# A minibinder against the chaperone SecB

The target is SecB from Selenomonas, a chaperone involved in protein export.

Target sequence: MKMNIMTEYHSPLILEMLEIVEGVFKKKDSDADEIDLIIRPQYSIEQQGDDLYSVTLSLTLSATNEEIYIHVKGKALFHTTSEHQALIQKNTLAIMFPYLRSYITSLTAQPGVTPIVLPPMNIVAMLEELEKS

Starting design: GTLSLSVTVTLEVKRDKNGNLFPHIKRAEVPFFELDGFSEEEADDILAEKISEAIDAAIARALALAEDEDEDEEEEFTFTFNIEFSN

Predicted starting complex, target first:
Amino acid sequence: MKMNIMTEYHSPLILEMLEIVEGVFKKKDSDADEIDLIIRPQYSIEQQGDDLYSVTLSLTLSATNEEIYIHVKGKALFHTTSEHQALIQKNTLAIMFPYLRSYITSLTAQPGVTPIVLPPMNIVAMLEELEKS
Amino acid sequence: GTLSLSVTVTLEVKRDKNGNLFPHIKRAEVPFFELDGFSEEEADDILAEKISEAIDAAIARALALAEDEDEDEEEEFTFTFNIEFSN
């Protein structure tokens, strides 16, 4: 049996620095058993030199009844020789979102509070949400 | 289809004044990846998914290792994930 095999190689992607530049957690007392969270990402990218990009990702989480408000913003430097803008966006999100997700878990891990643990985000859905802004 | 990639993550874990562990990614590298037998539409999403999973795993492992320390010592953790995925 013969299969068509296509092999693609892409330029390396290297994150050199990632810093949390904003972090906010606000909570009101609530009797609710379930709290629905809306996640609003914001992403920006600026080329700072040959093959060097400054990327900012923020996640703002809010409950429908305002029981919880979380905002974190990360800033990172990436190196890549890729010229595919959509691929750069997807892969930088793939690195930065899990980090911000973990940071939110740590930020909300307060005494007497159940930590907020976000599910893995679907990359396609996140990109769609980013296009609304 | 098949995906082969290598992800290397360097991070440290710090405690705040309340004892909460905070991860800090110092470096992440995806030096190469190979895609074979995926549509163009699928390839980008699968790559991003596997990178994201590797970062999650690195963070979880670093936090677990930091929890086992009796002293609050700042050390760098470096993990390399060699991922082979088929569907």

The 87-residue binder meets SecB with a strand and a helix. Along the strand, its A28 and V30 pair backbone to backbone with the target's L15 and L13. The backbones of binder L21 and P23 hydrogen-bond to SecB's S106 and Y99, and between them F22 rests on the target's Y103, S106 and L107.

The binder's helix lays I51, I55 and I59 along a target helix, covering the stretch from N91 to S102. Salt bridges flank this patch, joining binder D45 to target K90 and binder D56 to target R101.

All structures and outcomes here are computed, so even plausible effects on binding remain predictions. Each round applies several swaps to the baseline, the best design so far, beginning with the starting design.

## Round 1: F33L/D36E/D68E

F33L/D36E/D68E ranks far below the baseline. Leucine keeps position 33 against SecB's H10, but the longer E36 gives up the target's M6, and position 68 makes no lasting contact in either form. Farther along the strand, the binder loses L21's hydrogen bond to target S106 and P23's packing on target Y99. These distant losses may matter, though no single swap can be blamed.

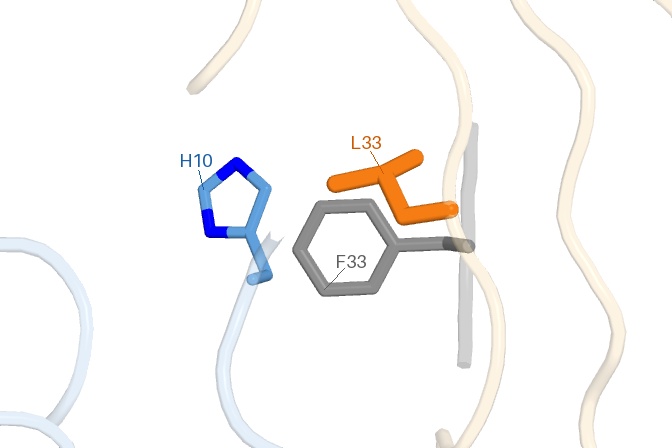
F33L beside SecB's H10, with the old side chain in gray, the new one in orange and target residues in blue. Throughout, dashed lines are the polar contacts of just the one model drawn; some don't hold up in repeat predictions, and the text doesn't count them.

## Round 2: A28R/F33L/L47F

With A28R/F33L/L47F, the design ranks much lower, and no reliable placement on SecB emerges. Binder A28 belongs to the backbone pairing with target L15, where a long, charged arginine may be hard to accommodate. Phenylalanine also adds bulk at helix position 47, which only grazed the target's L87 and N91. Without a trustworthy complex, both explanations are conjecture.

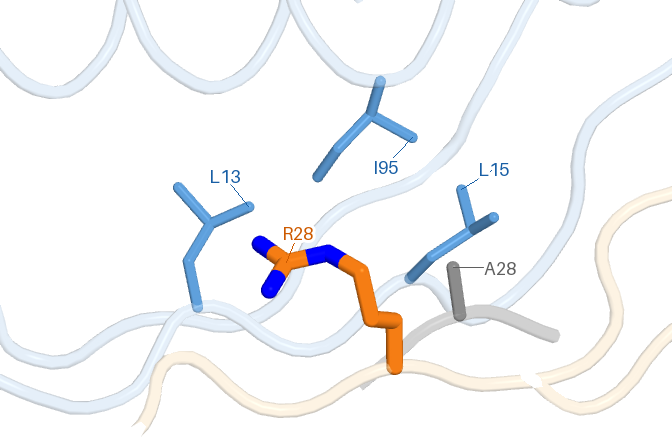
A28R with the target's L13, L15 and I95.

## Round 3: N20M/H24L/R27F

N20M/H24L/R27F ranks lower than the baseline. Methionine lacks the amide with which binder N20 hydrogen-bonded to the backbone of SecB's A109, and that bond disappears. L24 stays as marginal as the histidine was, while F27 gains packing on target I14. The added nonpolar contact apparently fails to offset the lost bond and the loosening of binder F22 and P23.

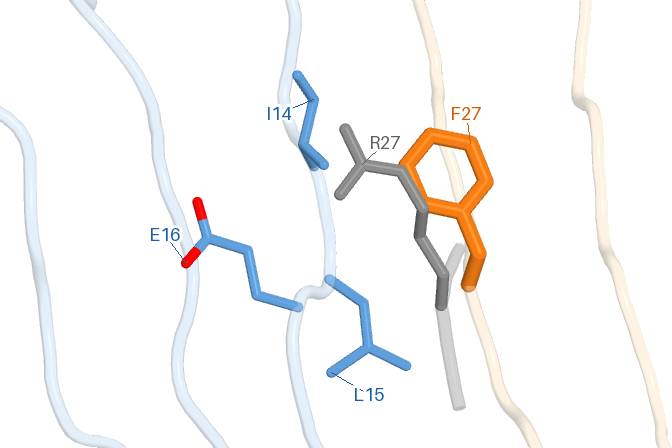
R27F near SecB's I14, L15 and E16.

## Round 4: P23H/E29G/L47F

The ranking falls steeply for P23H/E29G/L47F, whose position on the target cannot be modelled with confidence. The swaps remove the proline ring that lay on SecB's Y99 and the side chain that covered its I14. Glycine also tends to destabilize strands. L47F has now appeared in two designs without a dependable pose, which makes it suspect, but it has never been tried alone.

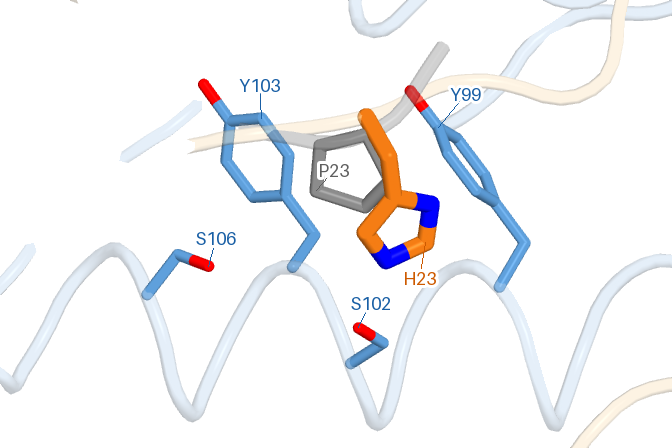
P23H with target Y99, S102, Y103 and S106, the variant laid onto the earlier design's pose.

## Round 5: F22L/A28G/S52A

F22L/A28G/S52A ranks far lower, and the binder shifts. Phenylalanine at 22 spanned SecB's Y103, S106 and L107, whereas the smaller leucine holds just Y103. G28 preserves the backbone pairing and A52 still meets target A94, but binder I51 and I55 both leave target I95. Thinner hydrophobic coverage is a likely cost.

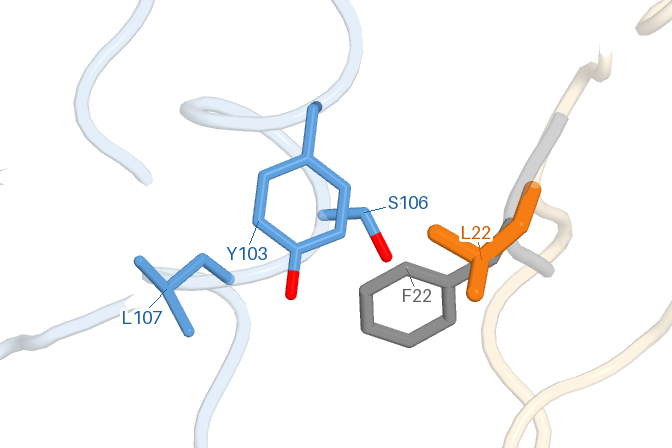
F22L against the target's Y103, S106 and L107.

## Round 6: P23K/I25F/I55V

A much lower rank follows P23K/I25F/I55V. The flexible K23 keeps neither proline's packing on SecB's Y99 nor the backbone hydrogen bond to it. F25 trades target L18 for L15, and the shorter V55 retains target P98 but not I95. The binder moves, and its N20 and L21 lose their hydrogen bonds too, suggesting that this end of the strand depends on a close fit around Y99.

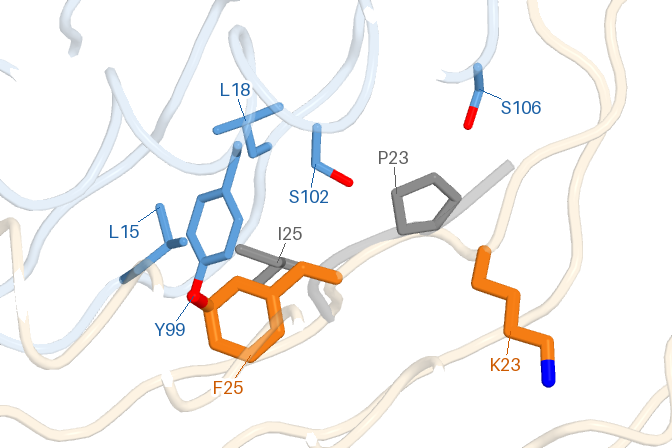
I25F and P23K among SecB's L15, L18, Y99, S102 and S106.

## Round 7: K26L/E29Q/A48G

K26L/E29Q/A48G lands far below the baseline. L26 remains at the fringe of the target strand, and Q29 lies on SecB's I14 just as glutamate did. G48 loses alanine's contact with target K90. These modest changes do not explain so large a drop, although glycine may weaken the binder's helix.

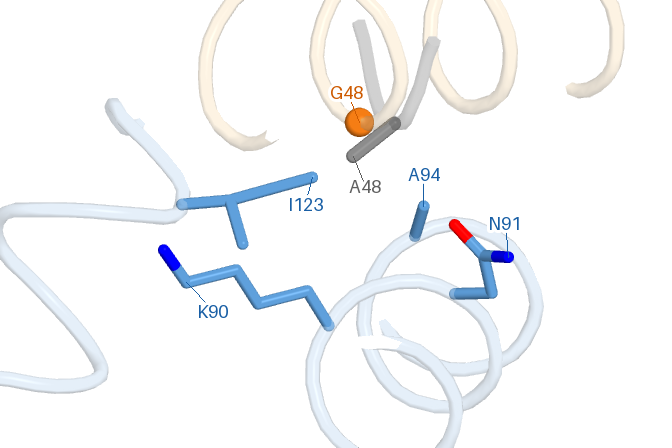
A48G near target K90, N91, A94 and I123.

## Round 8: P31W/D45Q/I55W

The design carrying P31W/D45Q/I55W ranks lower. W31 gains SecB's P12, and W55 extends to its Y99. Neutral Q45 cannot keep the salt bridge with target K90, and instead hydrogen-bonds to the target backbone at M121 and I123. Meanwhile the binder shifts, loosening its L21, F22 and P23, so the new contacts seem to come at the expense of the existing fit.

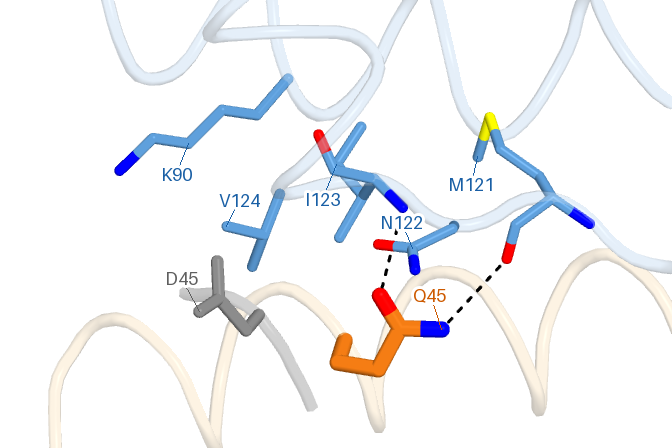
D45Q with SecB's K90, M121, N122, I123 and V124.

## Round 9: L21Q/V30G/F33H

L21Q/V30G/F33H ranks much lower than the baseline. Q21 and G30 keep their hydrogen bonds, which use the backbone, and position 33 moves from SecB's H10 to Y9. In the shifted complex, binder I51 and I55 come off target I95. Replacing a strand-favoring valine with glycine may unsettle the structure even while the pairing survives.

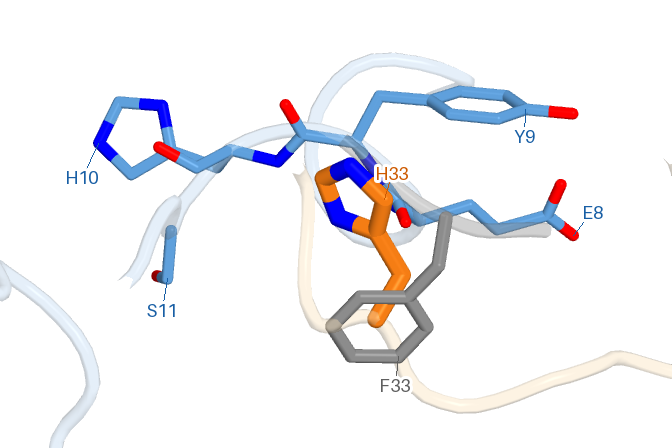
F33H beside target E8, Y9, H10 and S11, with the old binder laid onto the new pose.

## Round 10: H24W/K26W/I55F

For H24W/K26W/I55F, the rank is again far lower. W24 finds SecB's E19, W26 adds little, and F55 touches the same target I95 and P98 as isoleucine did. The binder shifts, however, and its L21 and F22 both release target S106. The large aromatic rings may be difficult to seat without displacing the strand.

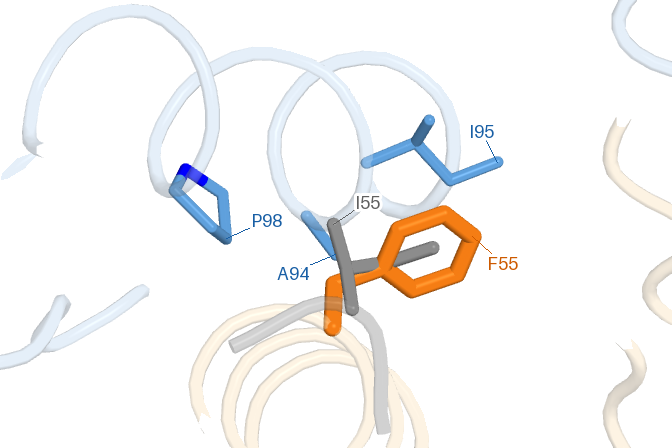
I55F over SecB's A94, I95 and P98.

## Round 11: E34L/D44H/D56T

E34L/D44H/D56T ranks about level with the baseline, which stays in place. The binder moves, and L34 reaches SecB's H84. H44 keeps target L87 but not K90, while T56 forfeits the salt bridge with target R101. That bridge therefore appears dispensable here, perhaps because new packing on the target's L15 and I95 compensates.

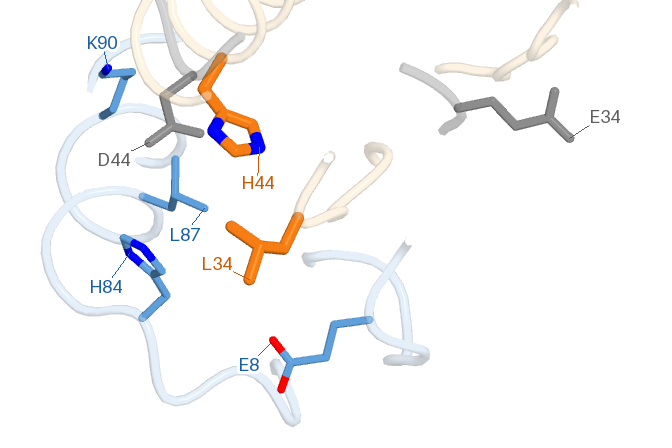
E34L and D44H with target E8, H84, L87 and K90, the old binder laid onto the new pose.

## Round 12: R27Q/E29L/I55F

R27Q/E29L/I55F comes out lower in rank. Q27 remains peripheral, and L29 covers SecB's P12 as well as I14. F55 again keeps its partners, but the pose changes and binder I51, one helical turn away, loses the target's N91 and I95. Every design with a larger residue at 55 has shifted and ranked lower, which suggests limited room there.

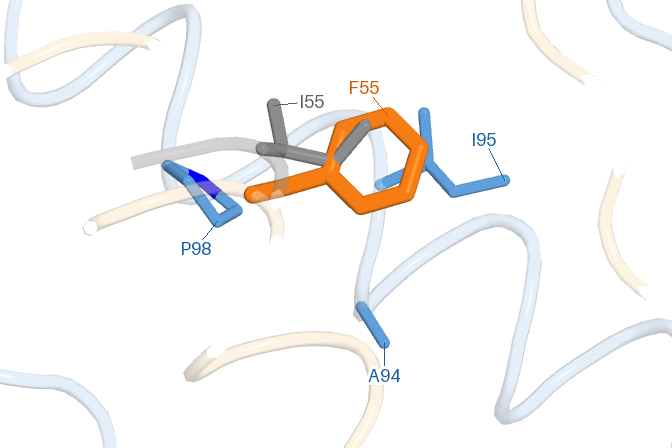
I55F next to the target's A94, I95 and P98.

## Round 13: H24R/F33Y/S52K

With H24R/F33Y/S52K, the rank is essentially unchanged and the baseline is retained. R24 only brushes the target, and Y33 moves from SecB's H10 to Y9. The long K52 reaches beyond target A94 to P98, I123 and M126, while binder P23 loses its packing on target Y99. Position 52 seems to have room for a longer side chain, though this combination gains nothing overall.

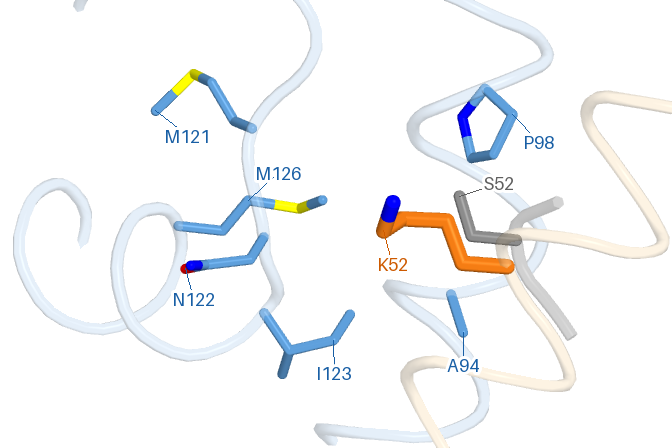
S52K among SecB's A94, P98, M121, N122, I123 and M126.

## Round 14: D36E/L47V/I51L

D36E/L47V/I51L ranks below the baseline. As in round 1, E36 loses SecB's M6. V47 stays marginal, and L51 keeps the target's N91, A94 and I95. Away from the swaps, binder N20 loses its hydrogen bond, and F22 and P23 lose some packing. Even conservative swaps can apparently disturb distant parts of the interface.

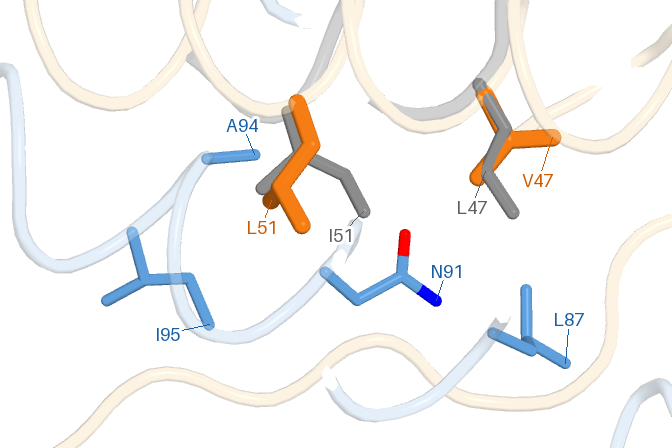
I51L and L47V near target L87, N91, A94 and I95.

## Round 15: I25L/A28V/F32P

I25L/A28V/F32P ranks higher and becomes the new baseline. L25 keeps SecB's L18 and Y99. V28 retains the backbone pairing and adds side-chain packing on target L15 and I95, while P32 meets target P12 where phenylalanine had no lasting partner. Binder I51 gives up target N91, and D56 its packing on target P98.

Valine suits strands and plausibly fills a small hydrophobic space that glycine leaves empty and arginine fits poorly. The three swaps arrive together, however, so they share the credit.

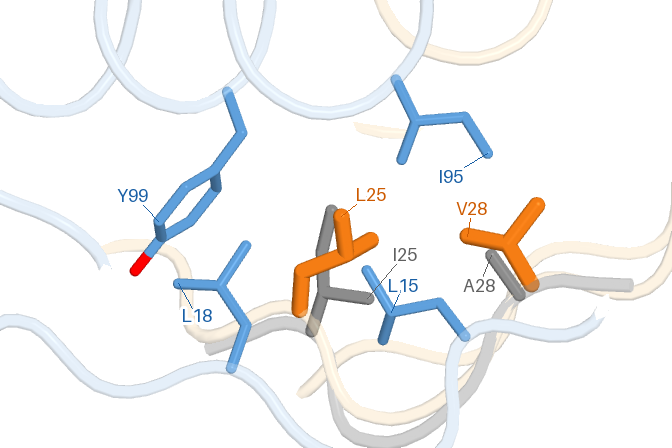
A28V and I25L against SecB's L15, L18, I95 and Y99.

## Round 16: N20K/P31N/F33L

Added to that baseline, N20K/P31N/F33L ranks higher still and is carried forward. Asparagine at 20 bonded to the backbone of SecB's A109. Lysine bonds to the backbone at S106, L107 and A109, and also packs on S106 and A109. Its positive amino group probably suits the carbonyls exposed where this target helix ends, an interaction unavailable to the methionine of round 3.

N31 and L33 hardly meet the target, binder P32 leaves target P12, and binder I51 regains target N91. K20 is thus the likeliest contributor, though it is not isolated. F33L also appeared in two much lower-ranked designs, a reminder that a group's outcome says little about each member.

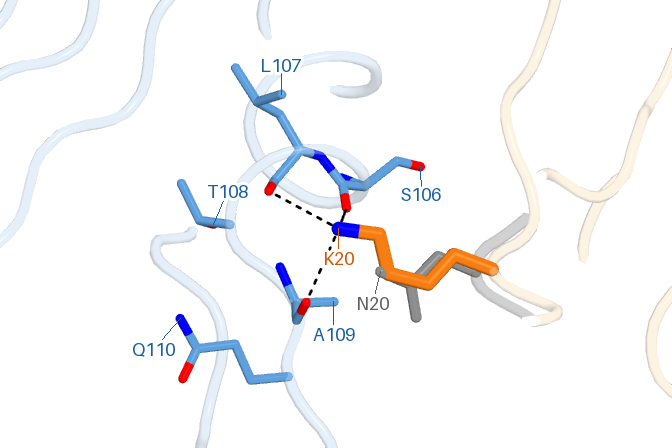
N20K with the target's S106, L107, T108, A109 and Q110.

## Round 17: P32E/D45E/I59L

P32E/D45E/I59L ranks lower than the updated baseline. E32 loses the contact proline was making with SecB's H10. E45 keeps its charge but lies on target V124 instead of pairing with K90, and L59 holds target Y99 without S102. Nearby, binder K20 and L21 lose hydrogen bonds, so the drop may reflect weakening at both ends of the interface.

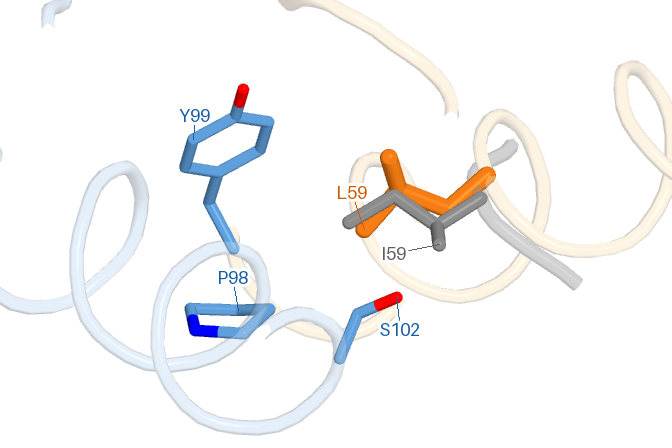
I59L beside SecB's P98, Y99 and S102.

## Round 18: L25V/V30I/A48Q

L25V/V30I/A48Q also ranks below the baseline. V25 keeps the same partners, and I30 adds packing on SecB's L13 and I95. The larger Q48 exchanges target K90 and I123 for A94. Around it, binder I51 loses target I95, and the salt bridge to target K90 passes from binder D45 to D44. The gain on the strand may be outweighed by a less snug helix.

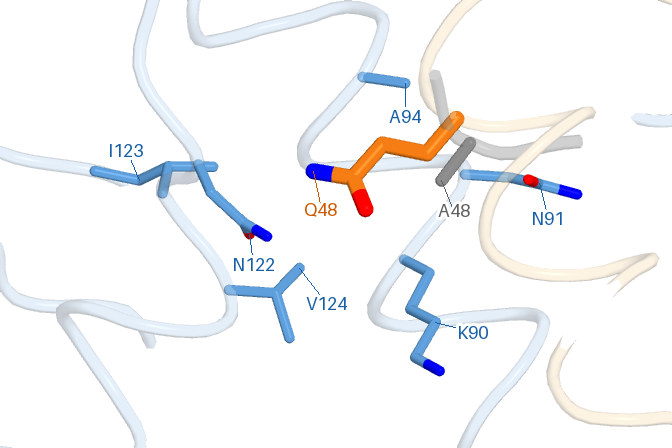
A48Q among target K90, N91, A94, N122, I123 and V124.

## The best design

The round 16 design is the best overall. It carries N20K/I25L/A28V/P31N/F32P/F33L, ranks higher than the start and has a confidently predicted interface.

Final sequence: GTLSLSVTVTLEVKRDKNGKLFPHLKRVEVNPLELDGFSEEEADDILAEKISEAIDAAIARALALAEDEDEDEEEEFTFTFNIEFSN

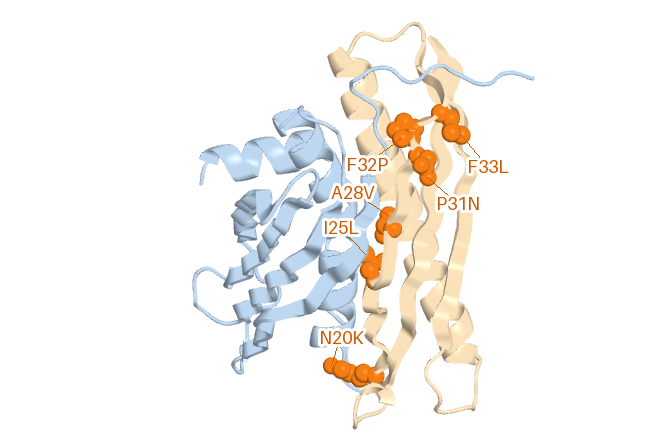
The whole final complex, with SecB in pale blue, the binder in pale orange and side chains that differ from the start as orange spheres.

## What SecB wants from a binder

The predictions favor a strand paired with SecB's L13 and L15, with compact hydrophobic side chains along it. In the binder, valine at 28 bridges target L15 and I95, leucine at 25 covers L18 and Y99, and valine at 30 continues the pairing. At the strand's near end, they favor lysine at 20 for the target backbone around S106 to A109, phenylalanine at 22 for Y103 and L107, and proline at 23 for Y99. At the far end, proline at 32 rests on target H10.

On the binder's helix, the preferred pattern is isoleucine at 51, 55 and 59 along the target's N91 to S102, a small alanine at 48, and aspartate at 45 facing target K90. Binder positions 52 and 56 appear more tolerant.

The predictions disfavor glycine in the contacting strand or helix, arginine at 28, phenylalanine at 47, aromatic bulk at 55, and replacing F22 or P23. Since all swaps were tried in groups, these preferences are inferences. Extra contacts often bring no higher rank, and the designs that do rise add them while preserving the hold on SecB's I95, Y99 and S106.